Variants of a minibinder against 2-C-methyl-D-erythritol 2,4-cyclodiphosphate synthase

The target is a bacterial 2-C-methyl-D-erythritol 2,4-cyclodiphosphate synthase: MTRVGFGFDVHPFADRRKLVLGGVEVAHPRGLAGHSDADVLSHAVADALLGAAGEGDLGQHFPASEPRWKGCSSLVFLEAIREILNRGGFRIVNVDCTVVAERPKVLPYVGAIRESLGRTLGIEAARIGVKGKTCEGLGAIGREEGMAAYAVALLEARKEPIGGGGQLRKAPRKGRVSTGARRT

The starting binder has 68 residues: MRSLTNSERLQVYVDAVQVARESDPDEDPDTIRRRVIRRAIREAGLSEDLAEEMVQFIRRAGRSIIPN

Predicted starting complex, target first:
């Protein structure tokens, strides 16, 4: 079985902050406002992955009202999500992303972002798409007030249910193997 | 007792990473493990038994956040 998730996030620009996208510092006079490192792209990816798994969104698990999450790297959230997906029997097939901003241009950083997210999620960079788009001067993003990110994630289950077909597996012996009685 | 929820697993994983980053890399692994357990009890309100389950979860996941 495959499952798809969608993520969206938006943050206003803020002075005296670094701009971080997908764990990569991007050269720009301003970063994004937020409680974590305000990595809008990683947040969208997190929400896409959680959504595909039926686990809600990032804010449900890491509320902005909780001081202990303040300043956390968003890649740590992605790493935690990766481990939950693995425990749930899911694999991340691919992630496709769009960053929406007038500035900065994302293209020079796409390679580094793909590598950063791939390393964090344990998938090849080739399975991560990153694109930049503007709003063509329209609206709040078009006035350079902030940035948005969109992500789509595809998961697949490691094992599919056996639907009406044969079964190959013998029941393992319920085995209390008596090795627990061994002493040194 | 009860199993951890996925929300609790996510939160304790992040706590473990923060403890590891605050720790001296030369520290004894058992000391780091105990510190993670104490933070899970304090911050997430987990019982000692549930915090121990989380430490085992992190080890099985293959992340060396808590050495050994």
């Amino acid at each position: 079985m495959t499952r798809v998730g969608f993520g969206f996030d938006v943050h206003p620009f803020a002075d005296r902050r670094k701009l971080v996208l997908g764990g990569v510092e991007v050269a720009h006079p301003r970063g994004l406002a937020g409680h974590s490192d305000a990595d809008v792209l990683s947040h969208a990816v997190a929400d896409a992955l959680l959504g595909a798994a039926g686990e809600g969104d990032l804010g449900q698990h890491f509320p902005a009202s909780e001081p202990r999450w303040k300043g956390c790297s968003s890649l740590v959230f992605l790493e935690a999500i990766r481990e939950i997906l693995n425990r749930g029997g899911f694999r991340i097939v691919n992630v496709d992303c769009t960053v929406v901003a007038e500035r900065p241009k994302v293209l020079p950083y796409v390679g580094a972002i793909r590598e950063s997210l791939g390393r964090t999620l344990g998938i090849e960079a080739a399975r991560i798409g990153v694109k930049g788009k503007t709003c063509e001067g329209l609206g709040a993003i078009g006035r350079e007030e902030g940035m948005a990110a969109y992500a789509v994630a595809l998961l697949e289950a490691r094992k599919e249910p056996i639907g009406g077909g044969g079964q190959l597996r013998k029941a393992p012996r319920k085995g209390r193997v008596s090795t627990g009685a061994r002493r040194t | 007792m009860r199993s951890l929820t996925n929300s609790e697993r996510l939160q304790v994983y992040v706590d473990a990473v923060q403890v590891a980053r605050e720790s001296d890399p030369d520290e004894d692994p058992d000391t780091i493990r105990r510190r993670v357990i104490r933070r899970a009890i304090r911050e997430a309100g987990l019982s000692e038994d549930l915090a121990e389950e989380m430490v085992q979860f992190i080890r099985r996941a293959g992340r060396s956040i808590i050495p050994n």

The site is mostly helical. Target residues F62, W69, V76, F77, A80, I81 and I84 form a hydrophobic patch, bordered by the polar E55, H61, R68, E79, E83 and R87. The binder lays its first helix across this patch, while its second helix reaches target R68 and its third meets target E83 and R87. All structures and binding effects here are computed predictions, not experimental measurements. Each round is compared with the current lead, initially the starting design.

Round 1. Two swaps fall in helix 1: R to K at position 9 and V to L at position 14. R9 lies against target I84 and R87, and V14 nestles among target F62, W69, V76 and F77. The result is a large predicted loss, with no reliable bound position. Leucine may fit the aromatic pocket poorly, though its effect cannot be separated from the lysine's.

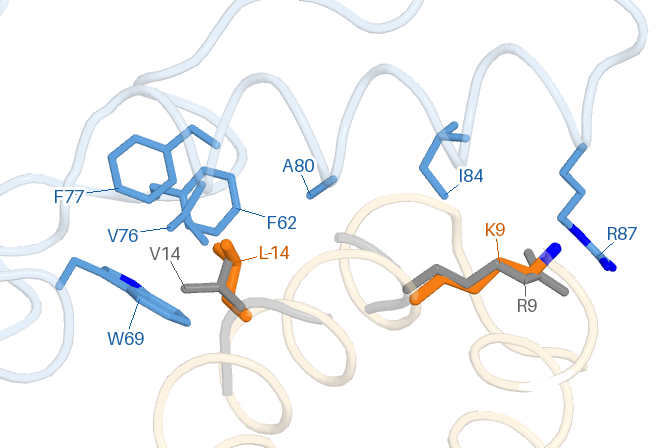
V to L at 14 and R to K at 9, laid onto the earlier pose near target F62, W69 and R87, with old side chains gray, new ones orange and target residues blue. Dashes in these pictures mark polar contacts in a single prediction; the text counts only contacts that most of the models share.

Round 2. The binder takes Y to F at position 13, V to N at position 36 and A to V at position 44. Y13 hydrogen-bonds to target E79 and rests on target A80 and E83. In helix 2, V36 makes no lasting contact and A44 grazes target R68. The set is expected to reduce affinity sharply, and no convincing complex forms. Losing the tyrosine hydroxyl could be responsible, as could asparagine unsettling helix 2.

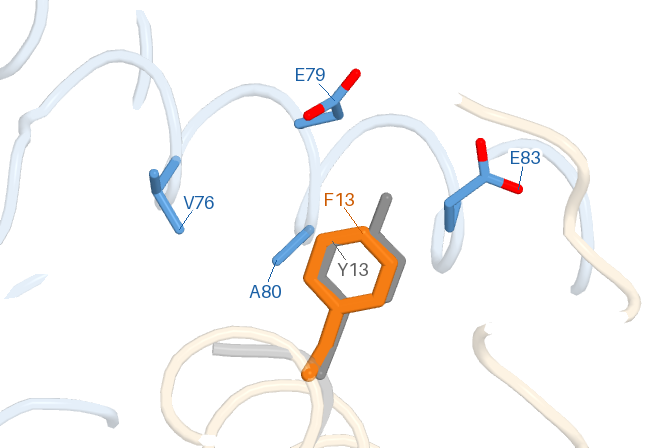
Y to F at 13, beside target V76, E79, A80 and E83.

Round 3. Helix 1 receives V to I at position 14, D to N at position 15 and R to M at position 21. V14 occupies the aromatic pocket, D15 forms a salt bridge with target R68, and R21 brushes target S73 and V76. The combination is predicted to be highly damaging, leaving the binder's placement uncertain. Crowding of the pocket and loss of either charge are all plausible causes.

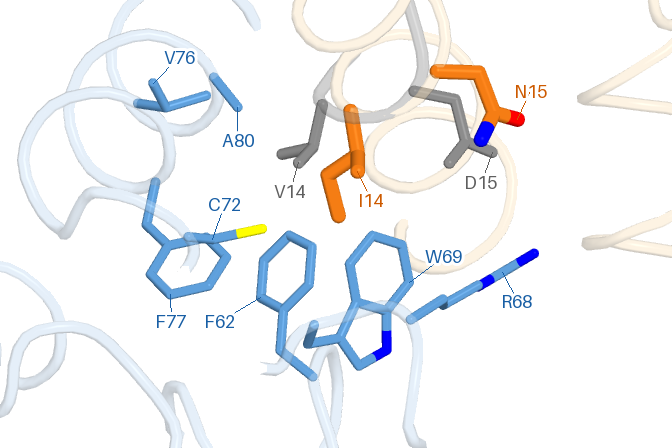
V to I at 14 and D to N at 15, laid onto the earlier pose near target F62, R68, W69 and F77.

Round 4. The swaps are S to D at position 7 and E to Q at position 43. S7 hydrogen-bonds to target H61, while E43 holds target R68 through a salt bridge and a backbone hydrogen bond. The pair is predicted to be neutral and is not kept. D7 still bonds to the histidine, and Q43 simply rests against the arginine, which suggests that this salt bridge is dispensable.

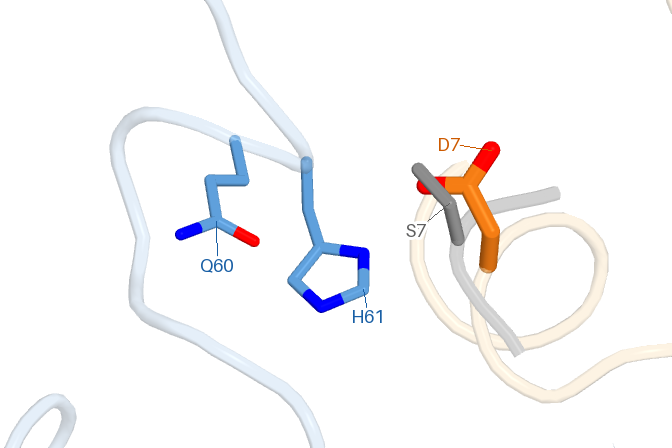
S to D at 7, next to target Q60 and H61.

Round 5. The only swap is N to R at position 6, where the asparagine hydrogen-bonds to target E55 and touches target I84. The modelled interface deteriorates severely, and no dependable pose remains. Arginine might seem a natural partner for glutamate, but this spot probably suits a short hydrogen-bonding side chain better.

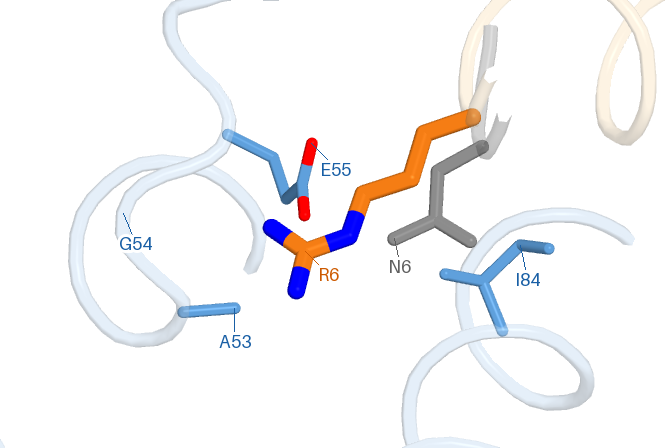
N to R at 6, laid onto the earlier pose beside target E55 and I84.

Round 6. R to L at position 21 replaces a side chain that only skims target S73 and V76. It is predicted to be strongly deleterious, and the binder cannot be placed with confidence. Such light contacts do not explain the result. It does raise the possibility that losing R21 also mattered in round 3.

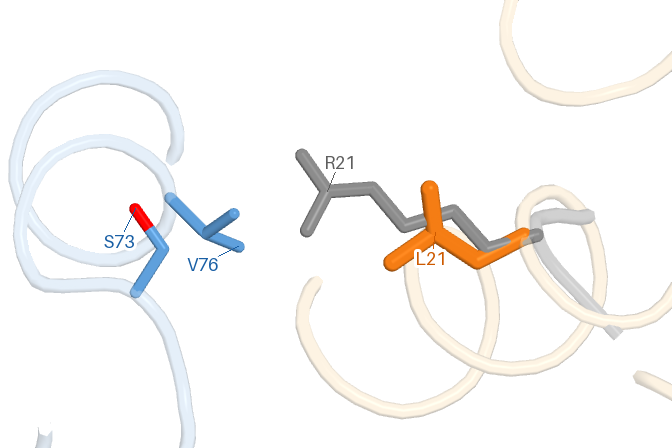
R to L at 21, laid onto the earlier pose near target S73 and V76.

Round 7. This variant combines Y to M at position 13, V to W at position 14 and F to R at position 57. Y13 bonds to target E79, V14 sits in the aromatic pocket, and F57 in helix 3 leans on target E83 and R87. A large predicted loss follows, without a trustworthy pose. Tryptophan may be too bulky: every enlargement of V14 fares badly, although always alongside other swaps.

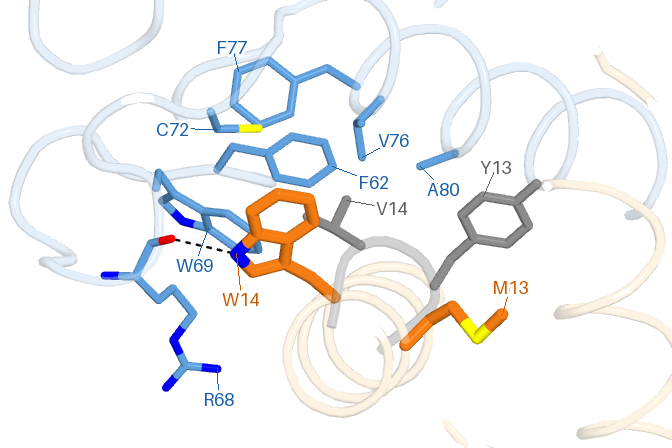
V to W at 14 and Y to M at 13, among target F62, W69, V76, F77 and A80.

Round 8. A to Y at position 44 puts a ring where alanine just reaches target R68. The swap is predicted to be tolerated, with no real change, and the current lead stays. Y44 makes only glancing contact with target R68 and W69. Binder Q18 now meets target C72 while binder E43 loses its backbone bond to target R68, so small effects may cancel.

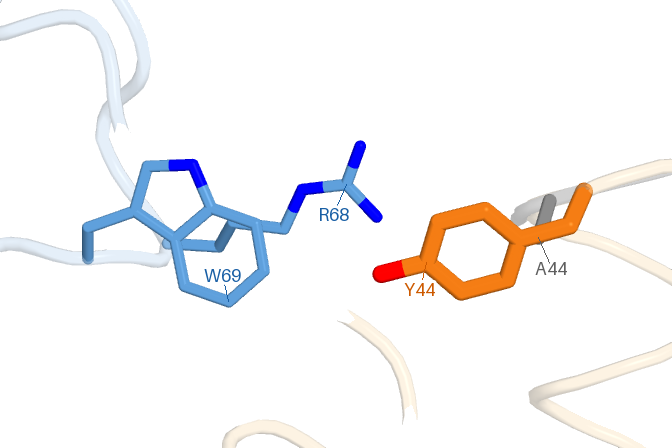
A to Y at 44 near target R68 and W69, with the old binder laid onto the new pose.

Round 9. A to L at position 44 comes with Q to E at position 56. A44 lightly touches target R68, and Q56 in helix 3 has no regular partner on the target. The pair is expected to enhance affinity and becomes the current lead. L44 still only grazes the arginine and E56 makes no lasting contact, but binder Q18 gains a hydrogen bond to the backbone of target R68. The binder may be seated a little differently, and neither swap can take sole credit.

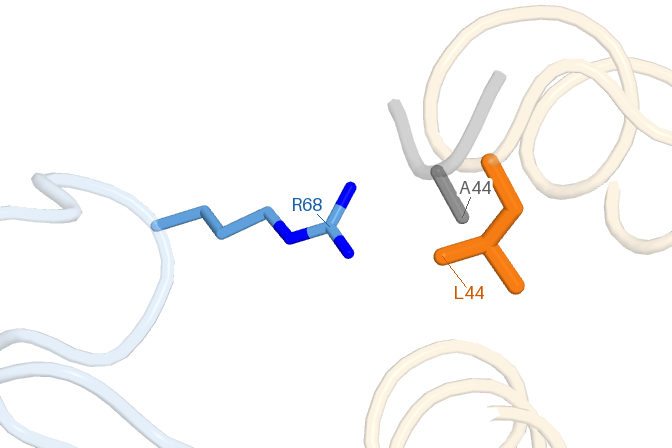
A to L at 44, beside target R68.

Round 10. N to D at position 6 exchanges the amide bonded to target E55 for an acid of similar shape. This is expected to reduce affinity greatly. D6 still touches target E55 and I84, but the hydrogen bond is gone and the binder moves. Repulsion between the neighbouring carboxylates is the likely cause.

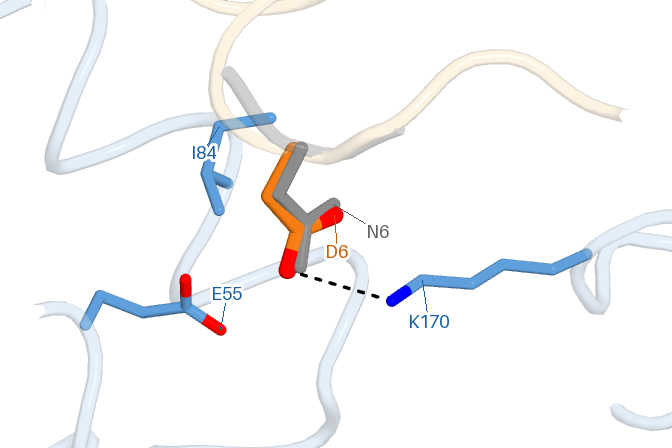
N to D at 6 near target E55, I84 and K170, with the old binder laid onto the new pose.

Round 11. The swaps are Q to M at position 11, D to G at position 26 and A to V at position 61. Q11 hydrogen-bonds to target R68 and the backbone of target H61, and lies on target F62 and W69. D26 is a loop residue without steady contact, and A61 in helix 3 sits against target E83. The modelled interface improves, and all three carry forward. M11 keeps only the contact with target W69, G26 stays unengaged, and V61 scarcely reaches the glutamate. Methionine suits a tryptophan ring, but the contacts alone do not account for the gain.

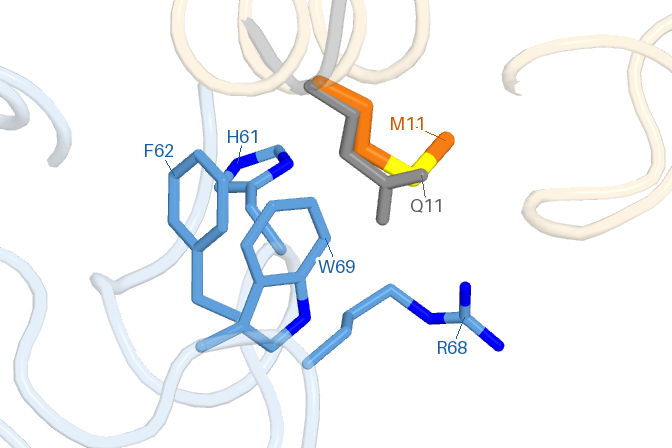
Q to M at 11, among target H61, F62, R68 and W69.

Round 12. V to A at position 61 restores the starting residue where valine makes marginal contact with target E83. This is predicted to be beneficial and gives the new current lead. A61 settles against the glutamate again, and binder R60 is no longer close to the like charge of target R87. A small side chain probably lets helix 3 sit better. The previous gain therefore seems to come from M11, G26 or both.

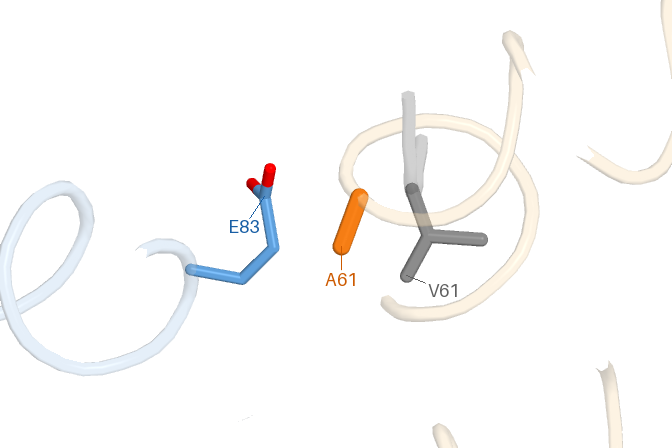
V to A at 61, facing target E83.

Round 13. R to G at position 9 is paired with L to Y at position 44. In the current lead, R9 lies along target R87 and L44 rests on target R68 and W69. The predicted loss is large. The binder shifts, G9 hardly touches target I84, and Y44 hydrogen-bonds to target R68. Since tyrosine is tolerated in round 8, glycine loosening helix 1 is a likely contributor, though losing the leucine's packing may also count.

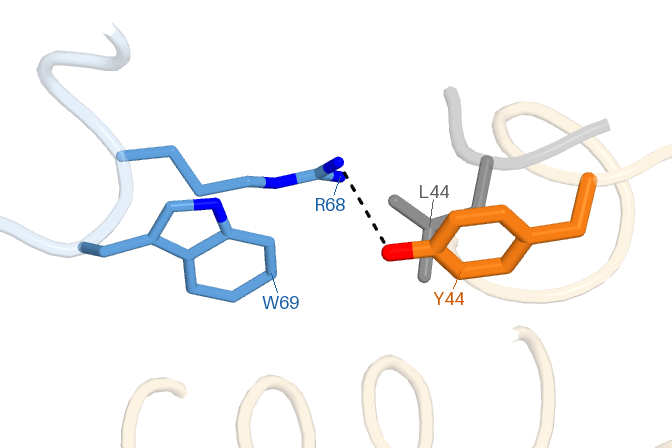
L to Y at 44 near target R68 and W69, with the old binder laid onto the new pose.

Round 14. The binder takes V to I at position 17 and E to R at position 43. V17 contacts target V76, and the backbone of E43 bonds to target R68. The modelled interface deteriorates markedly. I17 keeps its contact, but R43 brings a positive charge beside target R68, the pose changes, and binder L44 loses its packing. Charge repulsion is the more plausible explanation, although it is not tested alone.

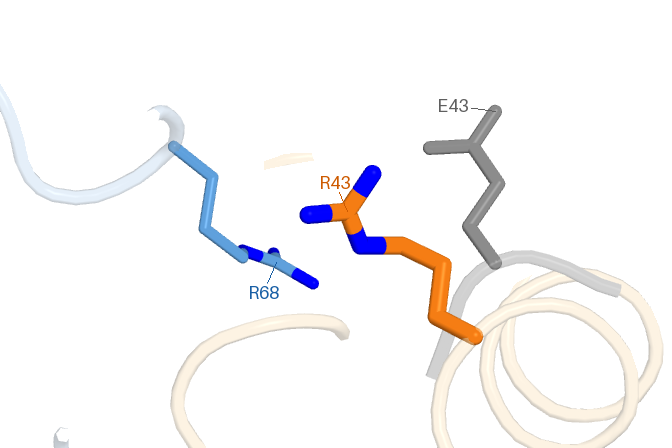
E to R at 43, beside target R68.

Round 15. N to P at position 6 changes the residue that meets target E55 and I84 near the start of helix 1. It is predicted to be very damaging, and no well-defined complex emerges. Proline cannot donate a hydrogen bond. Taken with the arginine and aspartate results, this points to a need for a compact, neutral donor.

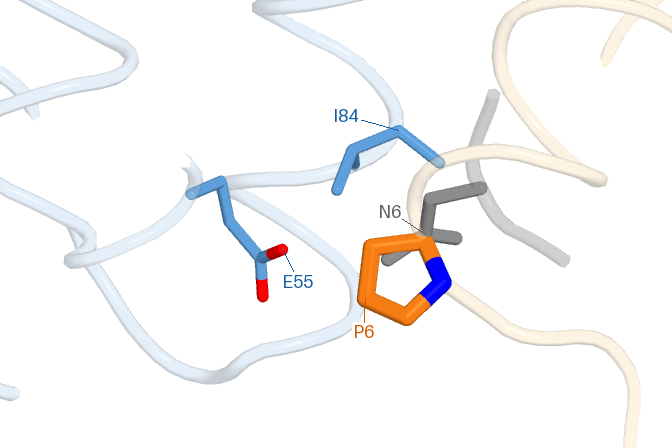
N to P at 6, beside target E55 and I84.

Round 16. S to Q at position 7 accompanies R to E at position 39. S7 bonds to target H61, while R39 in helix 2 has no persistent target contact. Together they are expected to reduce affinity substantially. Q7 touches the histidine without bonding to it, and the displaced binder loses its L44 contacts. Glutamine may be too long here, or the charge reversal may disturb helix 2.

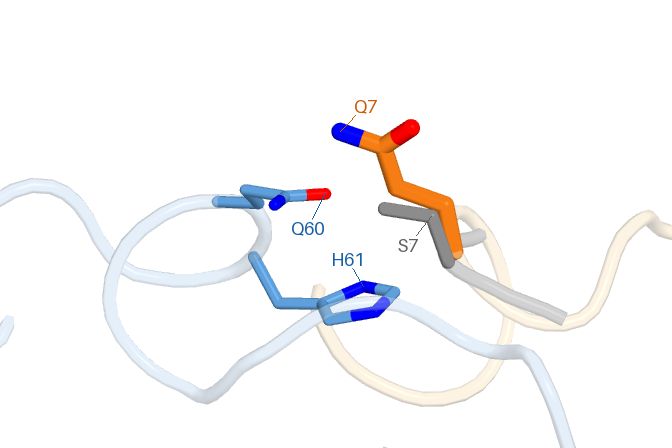
S to Q at 7, next to target Q60 and H61.

Round 17. A to Q at position 61 lengthens the side chain that sits against target E83. The outcome is a large predicted loss. Q61 maintains the contact and binder R63 gains a salt bridge to the same glutamate, but R63 also nears target R82, and the repositioned binder loses its L44 packing. As with valine, extra bulk here seems to seat the binder less well.

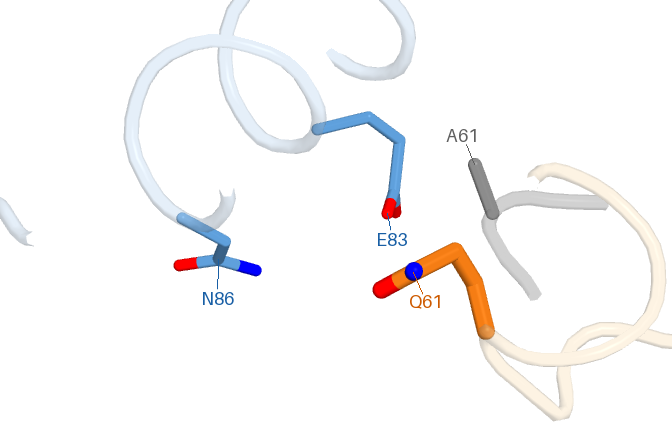
A to Q at 61, near target E83 and N86.

Round 18. M to Q at position 11 is combined with E to G at position 53. M11 lies on target W69, and E53 in helix 3 brushes target R87. The pair is predicted to be deleterious, and the current lead stands. Q11 recovers its hydrogen bonds and binder D15 pairs with target R68, yet the pose moves and binder L44 loses its packing. G53 has no steady contact. This fits a preference for methionine at 11, though glycine could also weaken helix 3.

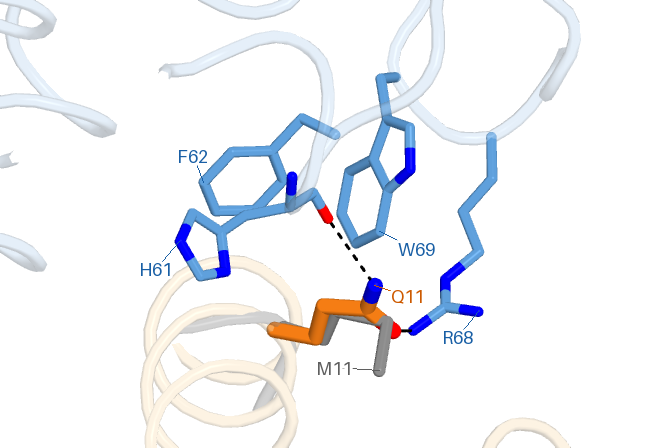
M to Q at 11, among target H61, F62, R68 and W69.

The best design overall comes from round 12: MRSLTNSERLMVYVDAVQVARESDPGEDPDTIRRRVIRRAIRELGLSEDLAEEMVEFIRRAGRSIIPN

It differs from the start by Q to M at position 11, D to G at position 26, A to L at position 44 and Q to E at position 56. Together these give a large predicted gain and a confidently modelled interface.

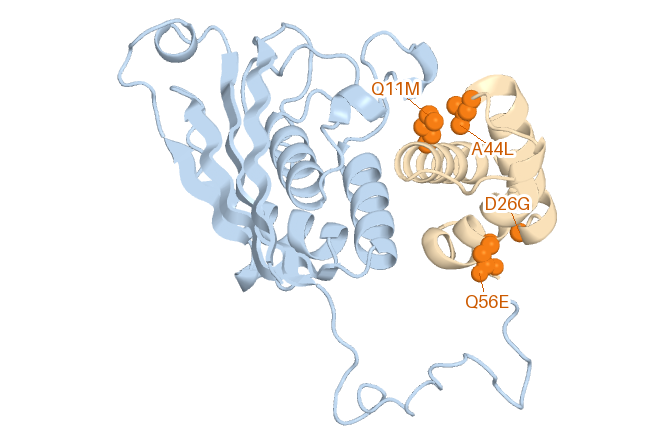
The whole final complex, with the target pale blue, the binder pale orange and the side chains that differ from the start as orange spheres.

The predictions favor a binder whose first helix presents hydrophobic side chains to the central patch. L10, never varied, contacts target H61, F62, A80, I81 and I84. V14 fits among the aromatics, M11 lies on target W69, and V17 meets target V76. Around these, the favored design places hydrogen-bonding groups: N6 to target E55, a short side chain at 7 to target H61, Y13 to target E79, and Q18 to the backbone of target R68. On the flanks, it has leucine at 44 against target R68 and W69, and alanine at 61 against target E83.

The clearest things to avoid, judging from single swaps, are charge or proline at binder position 6, added bulk at 61, and leucine in place of R21. Combined swaps argue more tentatively against larger residues at 14, a positive charge at 43, a long side chain at 7, removal of the Y13 hydroxyl, and glycine within the helices.